A minibinder for a bacterial MIP18 family-like protein

Our starting design is a helical minibinder of 72 residues. It lays its second and third helices across strands of the target, a bacterial MIP18 family-like domain-containing protein, and reaches a neighbouring helix and loops. Every structure here is computed, and every verdict on binding is a prediction from the modelled interface, with nothing measured.

The target sequence: MNQDHHEEPHQESHQESHESDSAVEIRPAGLQAEEGTLEDQIVKAIETCHDPEIPVNIYELGLIYQIKIEESSKVDIEMTLTSPACPVAGTLPVEVEQKVSAVGGVDECIVGVVWDPPWTKDRMTEGAKLQLGMF

The starting binder: PAEVLIEFIEYILENEDLSPQVRGVLEYYLPSFRKHGLRSRREFEFFRRFVRGAFGDEYDDELDYLERLLFQ

On the binder's second helix, Q21, V22 and V25 gather around target W115, while Y28 and Y29 hydrogen-bond to the target backbone. On the third helix, F46 lies on the strands and F50 also meets target W115. Binder R39, R42 and R49 form salt bridges with target E97, D76 and E78, respectively. Each trial changes the best binder so far, which we call the reference, and is compared with it.

Trial 1 makes the changes Y29L and R49W. Binder Y29 hydrogen-bonds to the backbone of target V113, while R49 pairs with target E78, rests on V114 and bonds to the backbone of D116. Predicted binding is weaker, and the variant has no reliable placement. Losing those polar links is a plausible cause, though we cannot separate the two changes.

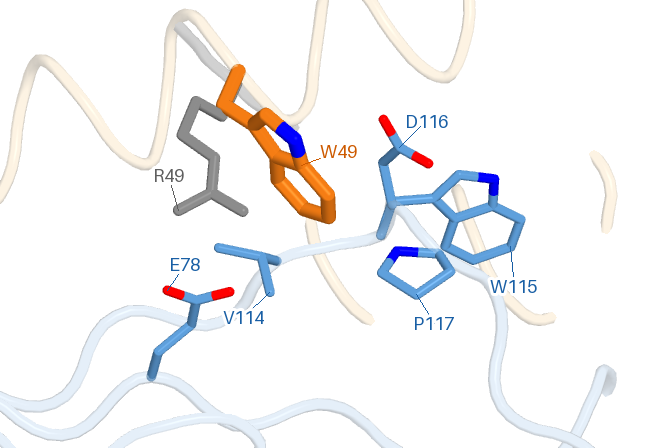
R49W, overlaid on the reference pose near target E78, V114 and D116, with the old side chain gray, the new one orange and target residues blue. In every panel, a dashed line is a polar contact in that particular model; the text counts only contacts that most of the models share.

Trial 2 combines R49K with G53W on the third helix. Binder R49 has the contacts we just saw, and G53 only grazes target W115. The variant scores about level with the reference, which stays. K49 keeps the salt bridge to target E78 but gives up V114 and D116, while W53 lies against target W115 and D116. A gain may be offsetting a loss, or neither may matter much.

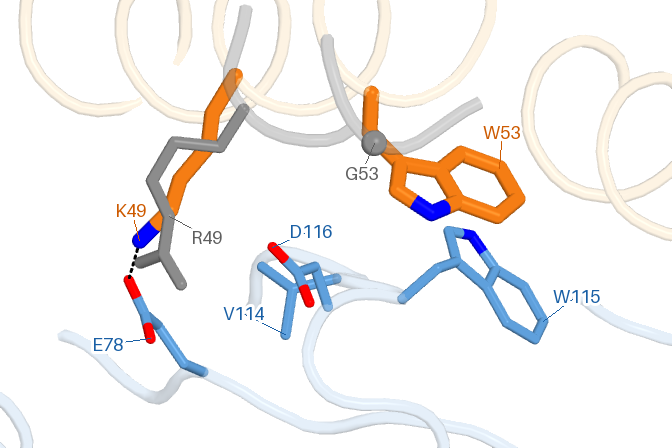
R49K and G53W beside target E78, V114, W115 and D116.

Trial 3 tries F46L and F50R. Binder F46 covers target E78, V111 and G112, and F50 leans on target W115. The modelled interface deteriorates, and the binder's position becomes uncertain. Replacing one ring with a smaller side chain and the other with a charge probably removes useful packing.

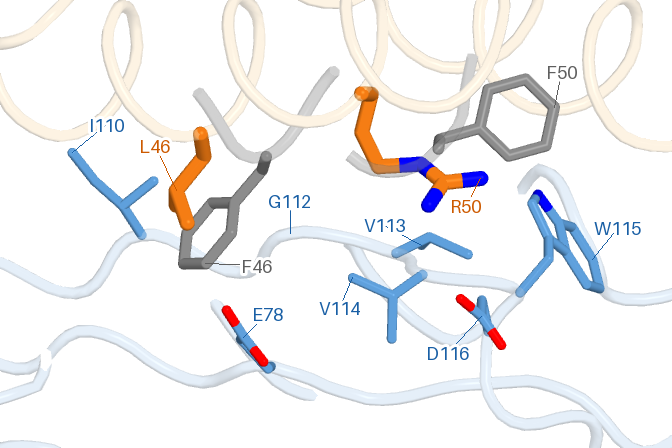
F46L and F50R with target E78, G112 and W115.

In trial 4 the changes are F50L and G53F. Both old residues face target W115, the phenylalanine closely and the glycine only just. This design is predicted to bind worse, with no dependable pose to inspect. Perhaps a ring at binder position 53 cannot stand in for one at 50, but either change could be responsible.

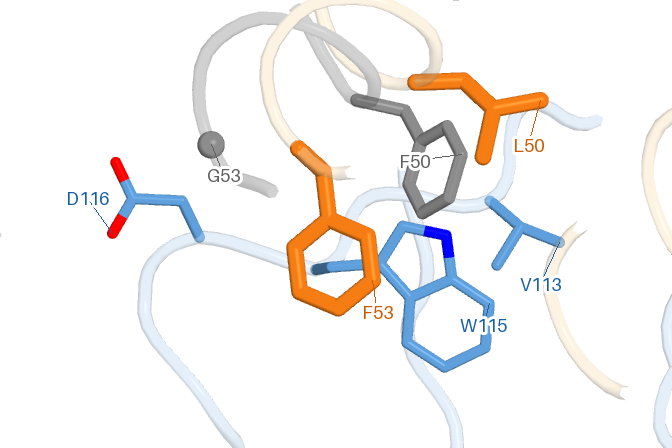
F50L and G53F near target V113, W115 and D116.

Trial 5 makes Q21Y alone, on the second helix, where the glutamine touches target P84 and W115. Predicted affinity is about the same, so the starting design remains the reference. The tyrosine keeps those neighbours and hydrogen-bonds to target T80 and the backbone of V114, while binder F46 loses touch with target V111. Extra hydrogen bonds need not bring a net gain, since polar groups give up water to form them.

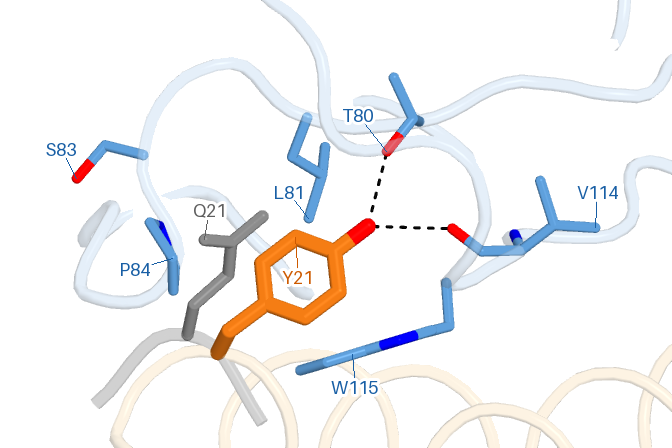
Q21Y among target T80, P84, V114 and W115.

Trial 6 is F46W, at the ring that sits over target E78, V111 and G112. The modelled interface improves, and this becomes the reference. The tryptophan keeps those contacts and extends to target D76, I77, I110 and V114. Elsewhere, binder Q21 gains a hydrogen bond to the backbone of target T82. With a single change we can assign the credit, and the likely reason is that the broad indole covers more of the strand surface, where target G112 has no side chain to obstruct it.

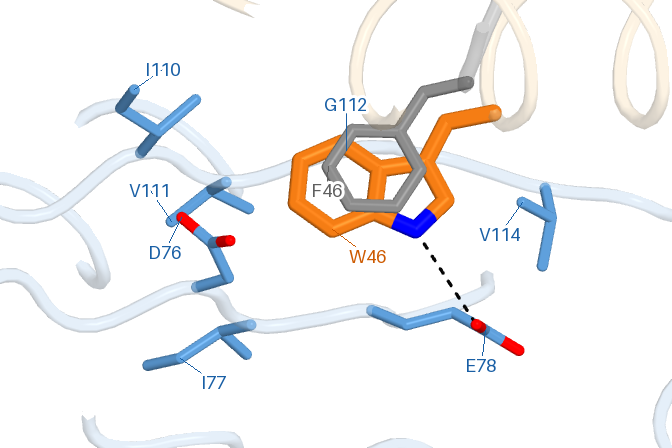
F46W over target D76, I77, E78, I110, V111, G112 and V114.

With W46 in place, trial 7 tests Q21F. Here the glutamine bonds to the backbone of target T82 and touches S83 and W115. The variant scores below the reference. The phenylalanine meets target L81, P84 and W115, but makes no hydrogen bond. A rigid ring with no polar group may be a poor match for this target loop.

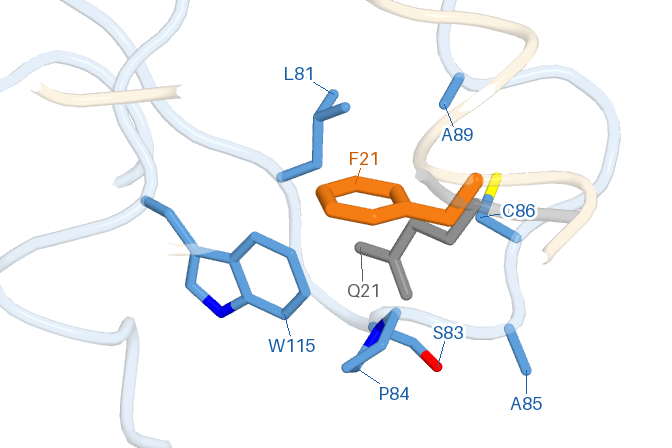
Q21F beside target L81, S83, P84 and W115.

Trial 8 pairs Y28F with W46H. Binder Y28 rests on target P93, V94 and V113 and bonds to the backbone of V111, while W46 spans the strands. Predicted binding is far weaker, and no trustworthy placement emerges. Histidine is smaller and more polar than tryptophan, so lost coverage is a reasonable suspicion, although this pair alone cannot establish it.

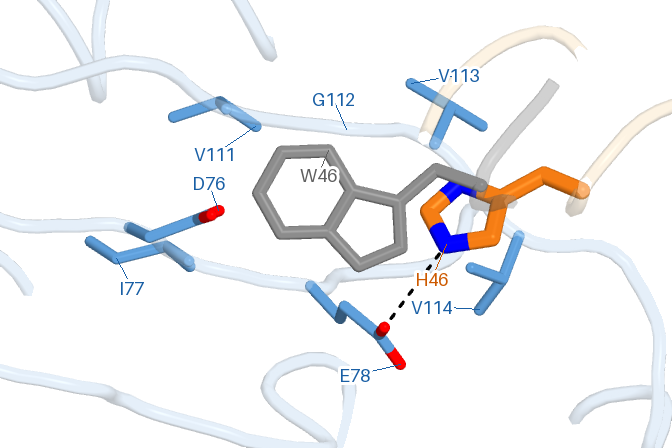
W46H with target D76, E78, G112 and V114.

Trial 9 pairs Y28F with S32N. Binder Y28 has the same packing and backbone bond, and S32, a turn further along the helix, has no lasting contact with the target. Predicted affinity is higher, and both changes enter the reference. F28 loses the hydrogen bond but sits against target P93, V94, V111 and V113, and N32 just brushes target E97. Binder R42 also gains a salt bridge to target E70, and binder E43 gains contact with target I110. A plain ring may suit this nonpolar patch, though N32 could share the credit. The result also points toward W46H as the trouble in trial 8.

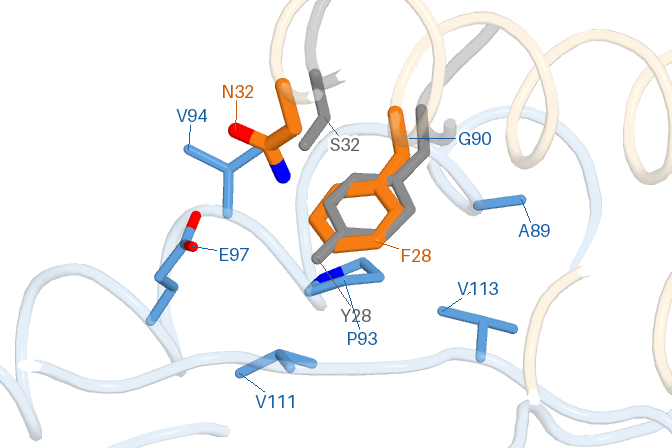
Y28F and S32N facing target P93, V94, E97, V111 and V113.

Trial 10 brings P31E and G53S. Binder P31 makes no consistent target contact, and G53 scarcely reaches target W115. The design is predicted to bind better, so we carry both forward. S53 now rests on target W115, while E31 still has no steady partner. Binder Q21 gains target P84 but loses its bond to T82, and binder V25 leaves target W115. Proline and glycine both tend to destabilize helices, so the benefit may come from steadier helices as well as from the serine's contact.

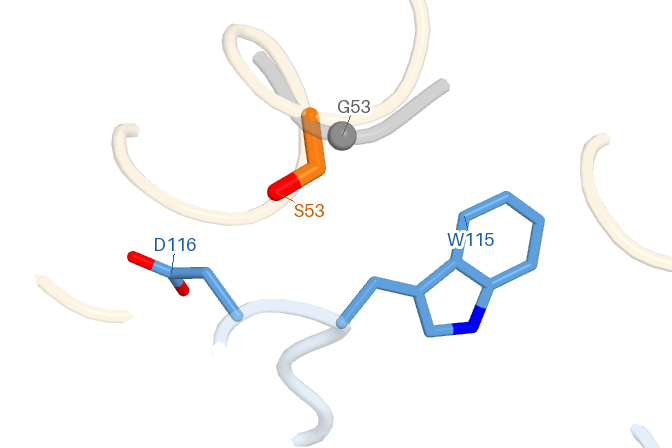
G53S next to target W115 and D116.

Trial 11 makes V22M and F28Y. Binder V22 touches target W115, and F28 now lies against target P93, V94, E97, V111 and V113. The modelled interface deteriorates sharply. M22 still touches target W115, and Y28 recovers the backbone bond to target V111, but binder N32 loses a hydrogen bond that it makes to target E97 in the reference. The hydroxyl may disturb the fit around that glutamate, or the longer methionine may be awkward at position 22.

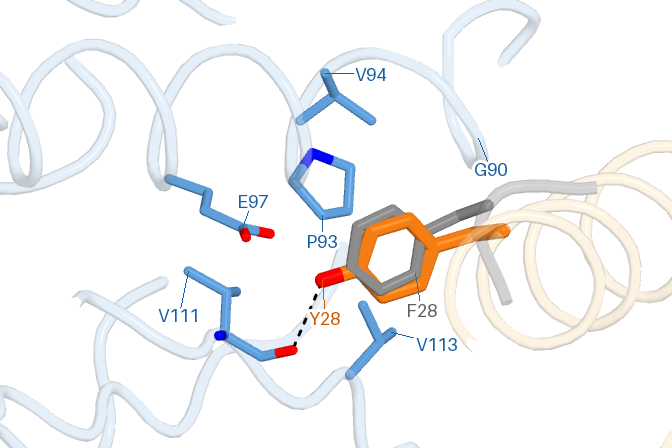
F28Y among target P93, V94, E97, V111 and V113.

Trial 12 applies W46F and S53G. Binder W46 covers the strands and, in this reference, also hydrogen-bonds to target E78, while S53 rests on target W115. Predicted affinity is lower. F46 lacks that bond and the contacts with target I77, V111 and V114, and G53 hardly reaches target W115, although binder V25 regains it. This agrees with the value of tryptophan in trial 6, but the glycine may contribute too.

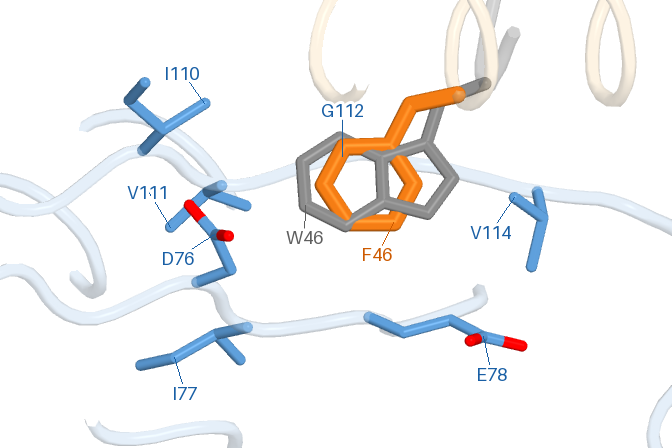
W46F over target I77, E78, V111, G112 and V114.

In trial 13 we have R42M and R49K. Binder R42 forms salt bridges with target E70 and D76, close to the positive charge of target K68. Binder R49 engages target E78, V114 and the backbone of D116. The variant scores far below the reference and cannot be placed with confidence. R49K was tolerated alongside G53W, so suspicion falls on removing the charge at 42, though that change is not isolated.

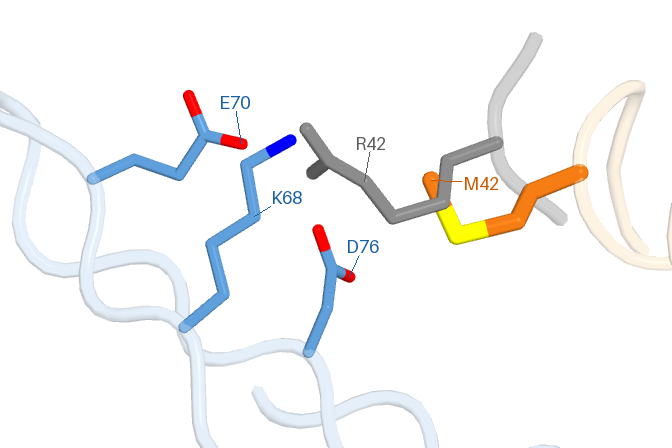
R42M near target K68, E70 and D76.

Trial 14 is S53N alone, at the serine resting on target W115. Predicted binding is weaker. The asparagine touches the same tryptophan, so the contacts do not explain the difference. Its lower preference for helices is one possibility.

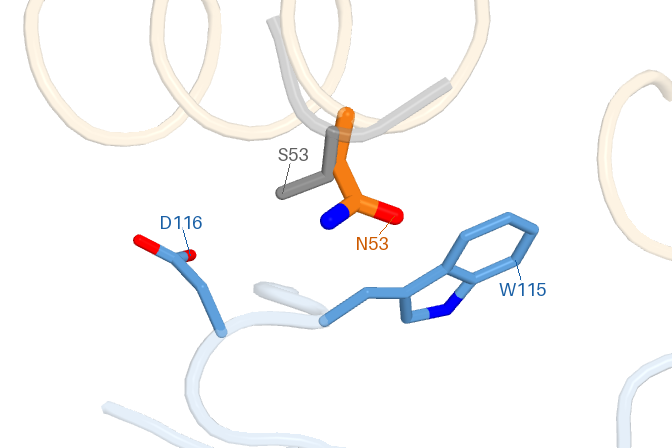
S53N beside target W115 and D116.

Trial 15 combines Q21Y and W46Y. Binder Q21 now touches target L81, P84, A89 and W115 and bonds to the backbone of S83, while W46 holds the strands and bonds to target E78. The design is predicted to bind worse, and the binder shifts. Y21 meets target P84, W115 and P118 and bonds to the W115 backbone, but Y46 covers only target E78, G112 and V114. Binder V22, V25 and F28 lose target W115, V113 and P93, respectively, with the latter two finding other partners. Since Q21Y alone was neutral earlier, the smaller ring at 46 is the likelier cause.

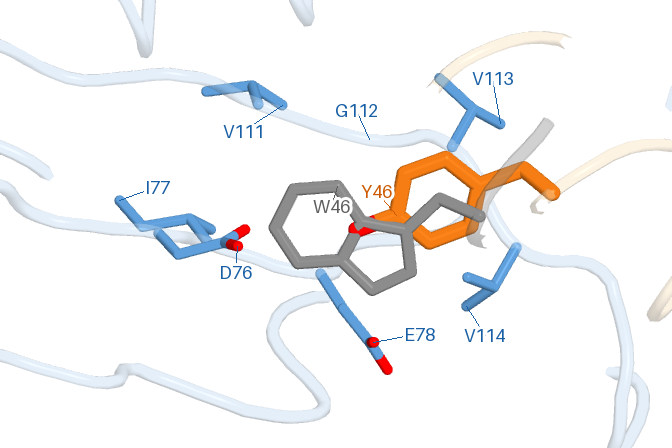
W46Y with target D76, E78, G112 and V114.

Trial 16 makes Q21L and R39F. Binder Q21 has those same contacts, and R39, in the loop between the two helices, pairs with target E97 and leans on I110. Predicted affinity is much lower, and the model settles on no reliable arrangement. Both changes replace a polar side chain with a nonpolar one, and the forfeited salt bridge may well be part of the cost.

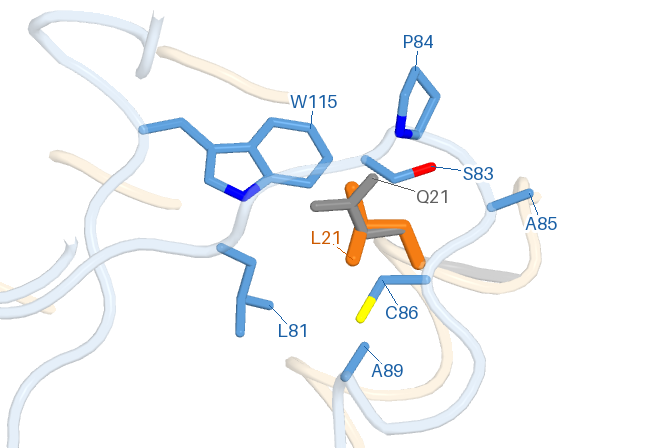
Q21L, overlaid on the reference pose near target L81, S83, P84, A89 and W115.

Trial 17 tests Q21M, replacing the glutamine that bonds to the backbone of target S83 and touches L81, P84, A89 and W115. Predicted binding is essentially unchanged, and the reference stays. The methionine keeps target P84, A89 and W115 without the hydrogen bond, and binder V22 loses target W115. That bond therefore seems dispensable when a flexible side chain of similar length fills the space.

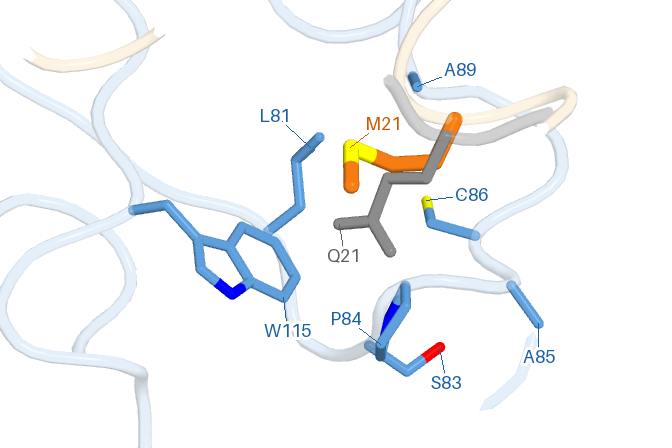
Q21M among target S83, P84, A89 and W115.

The best design overall comes from trial 10 and carries Y28F, P31E, S32N, F46W and G53S. It scores far above the start, and its interface is modelled with confidence.

Its sequence: PAEVLIEFIEYILENEDLSPQVRGVLEFYLENFRKHGLRSRREFEWFRRFVRSAFGDEYDDELDYLERLLFQ

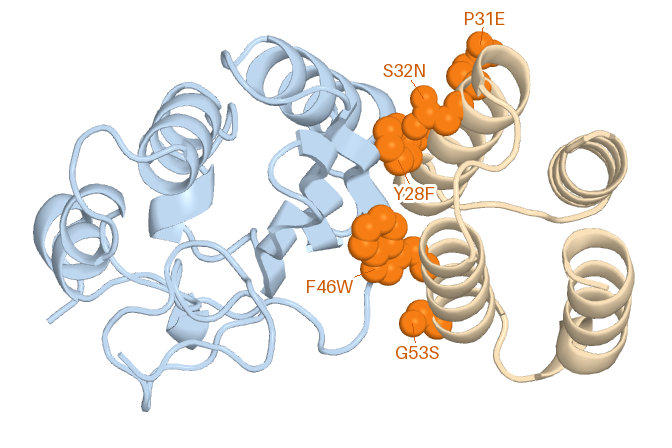
The whole final complex, with the target pale blue, the binder pale orange and the side chains that differ from the start as orange spheres.

So what does this target want from a binder? The predictions most clearly favor tryptophan at binder position 46, spread over the strands around target G112 and bonded to E78. They also favor phenylalanine at 28 against the target's nonpolar patch around P93 and V113, together with asparagine at 32 reaching target E97. Around target W115, the favored binder keeps V22 and F50 and has serine at 53, which arrived together with the removal of proline at 31. Binder position 21 accepts glutamine or methionine, and tyrosine in the starting design, but no replacement improves it.

Around that core, the predictions favor keeping binder R39, R42 and R49 opposite the target's acidic side chains, and Y29 bonded to its backbone, though the evidence comes from paired changes. They argue against phenylalanine at 21 and asparagine at 53, and against combinations that shrink the ring at 46, remove the ring at 50 or take the charge from those arginine positions.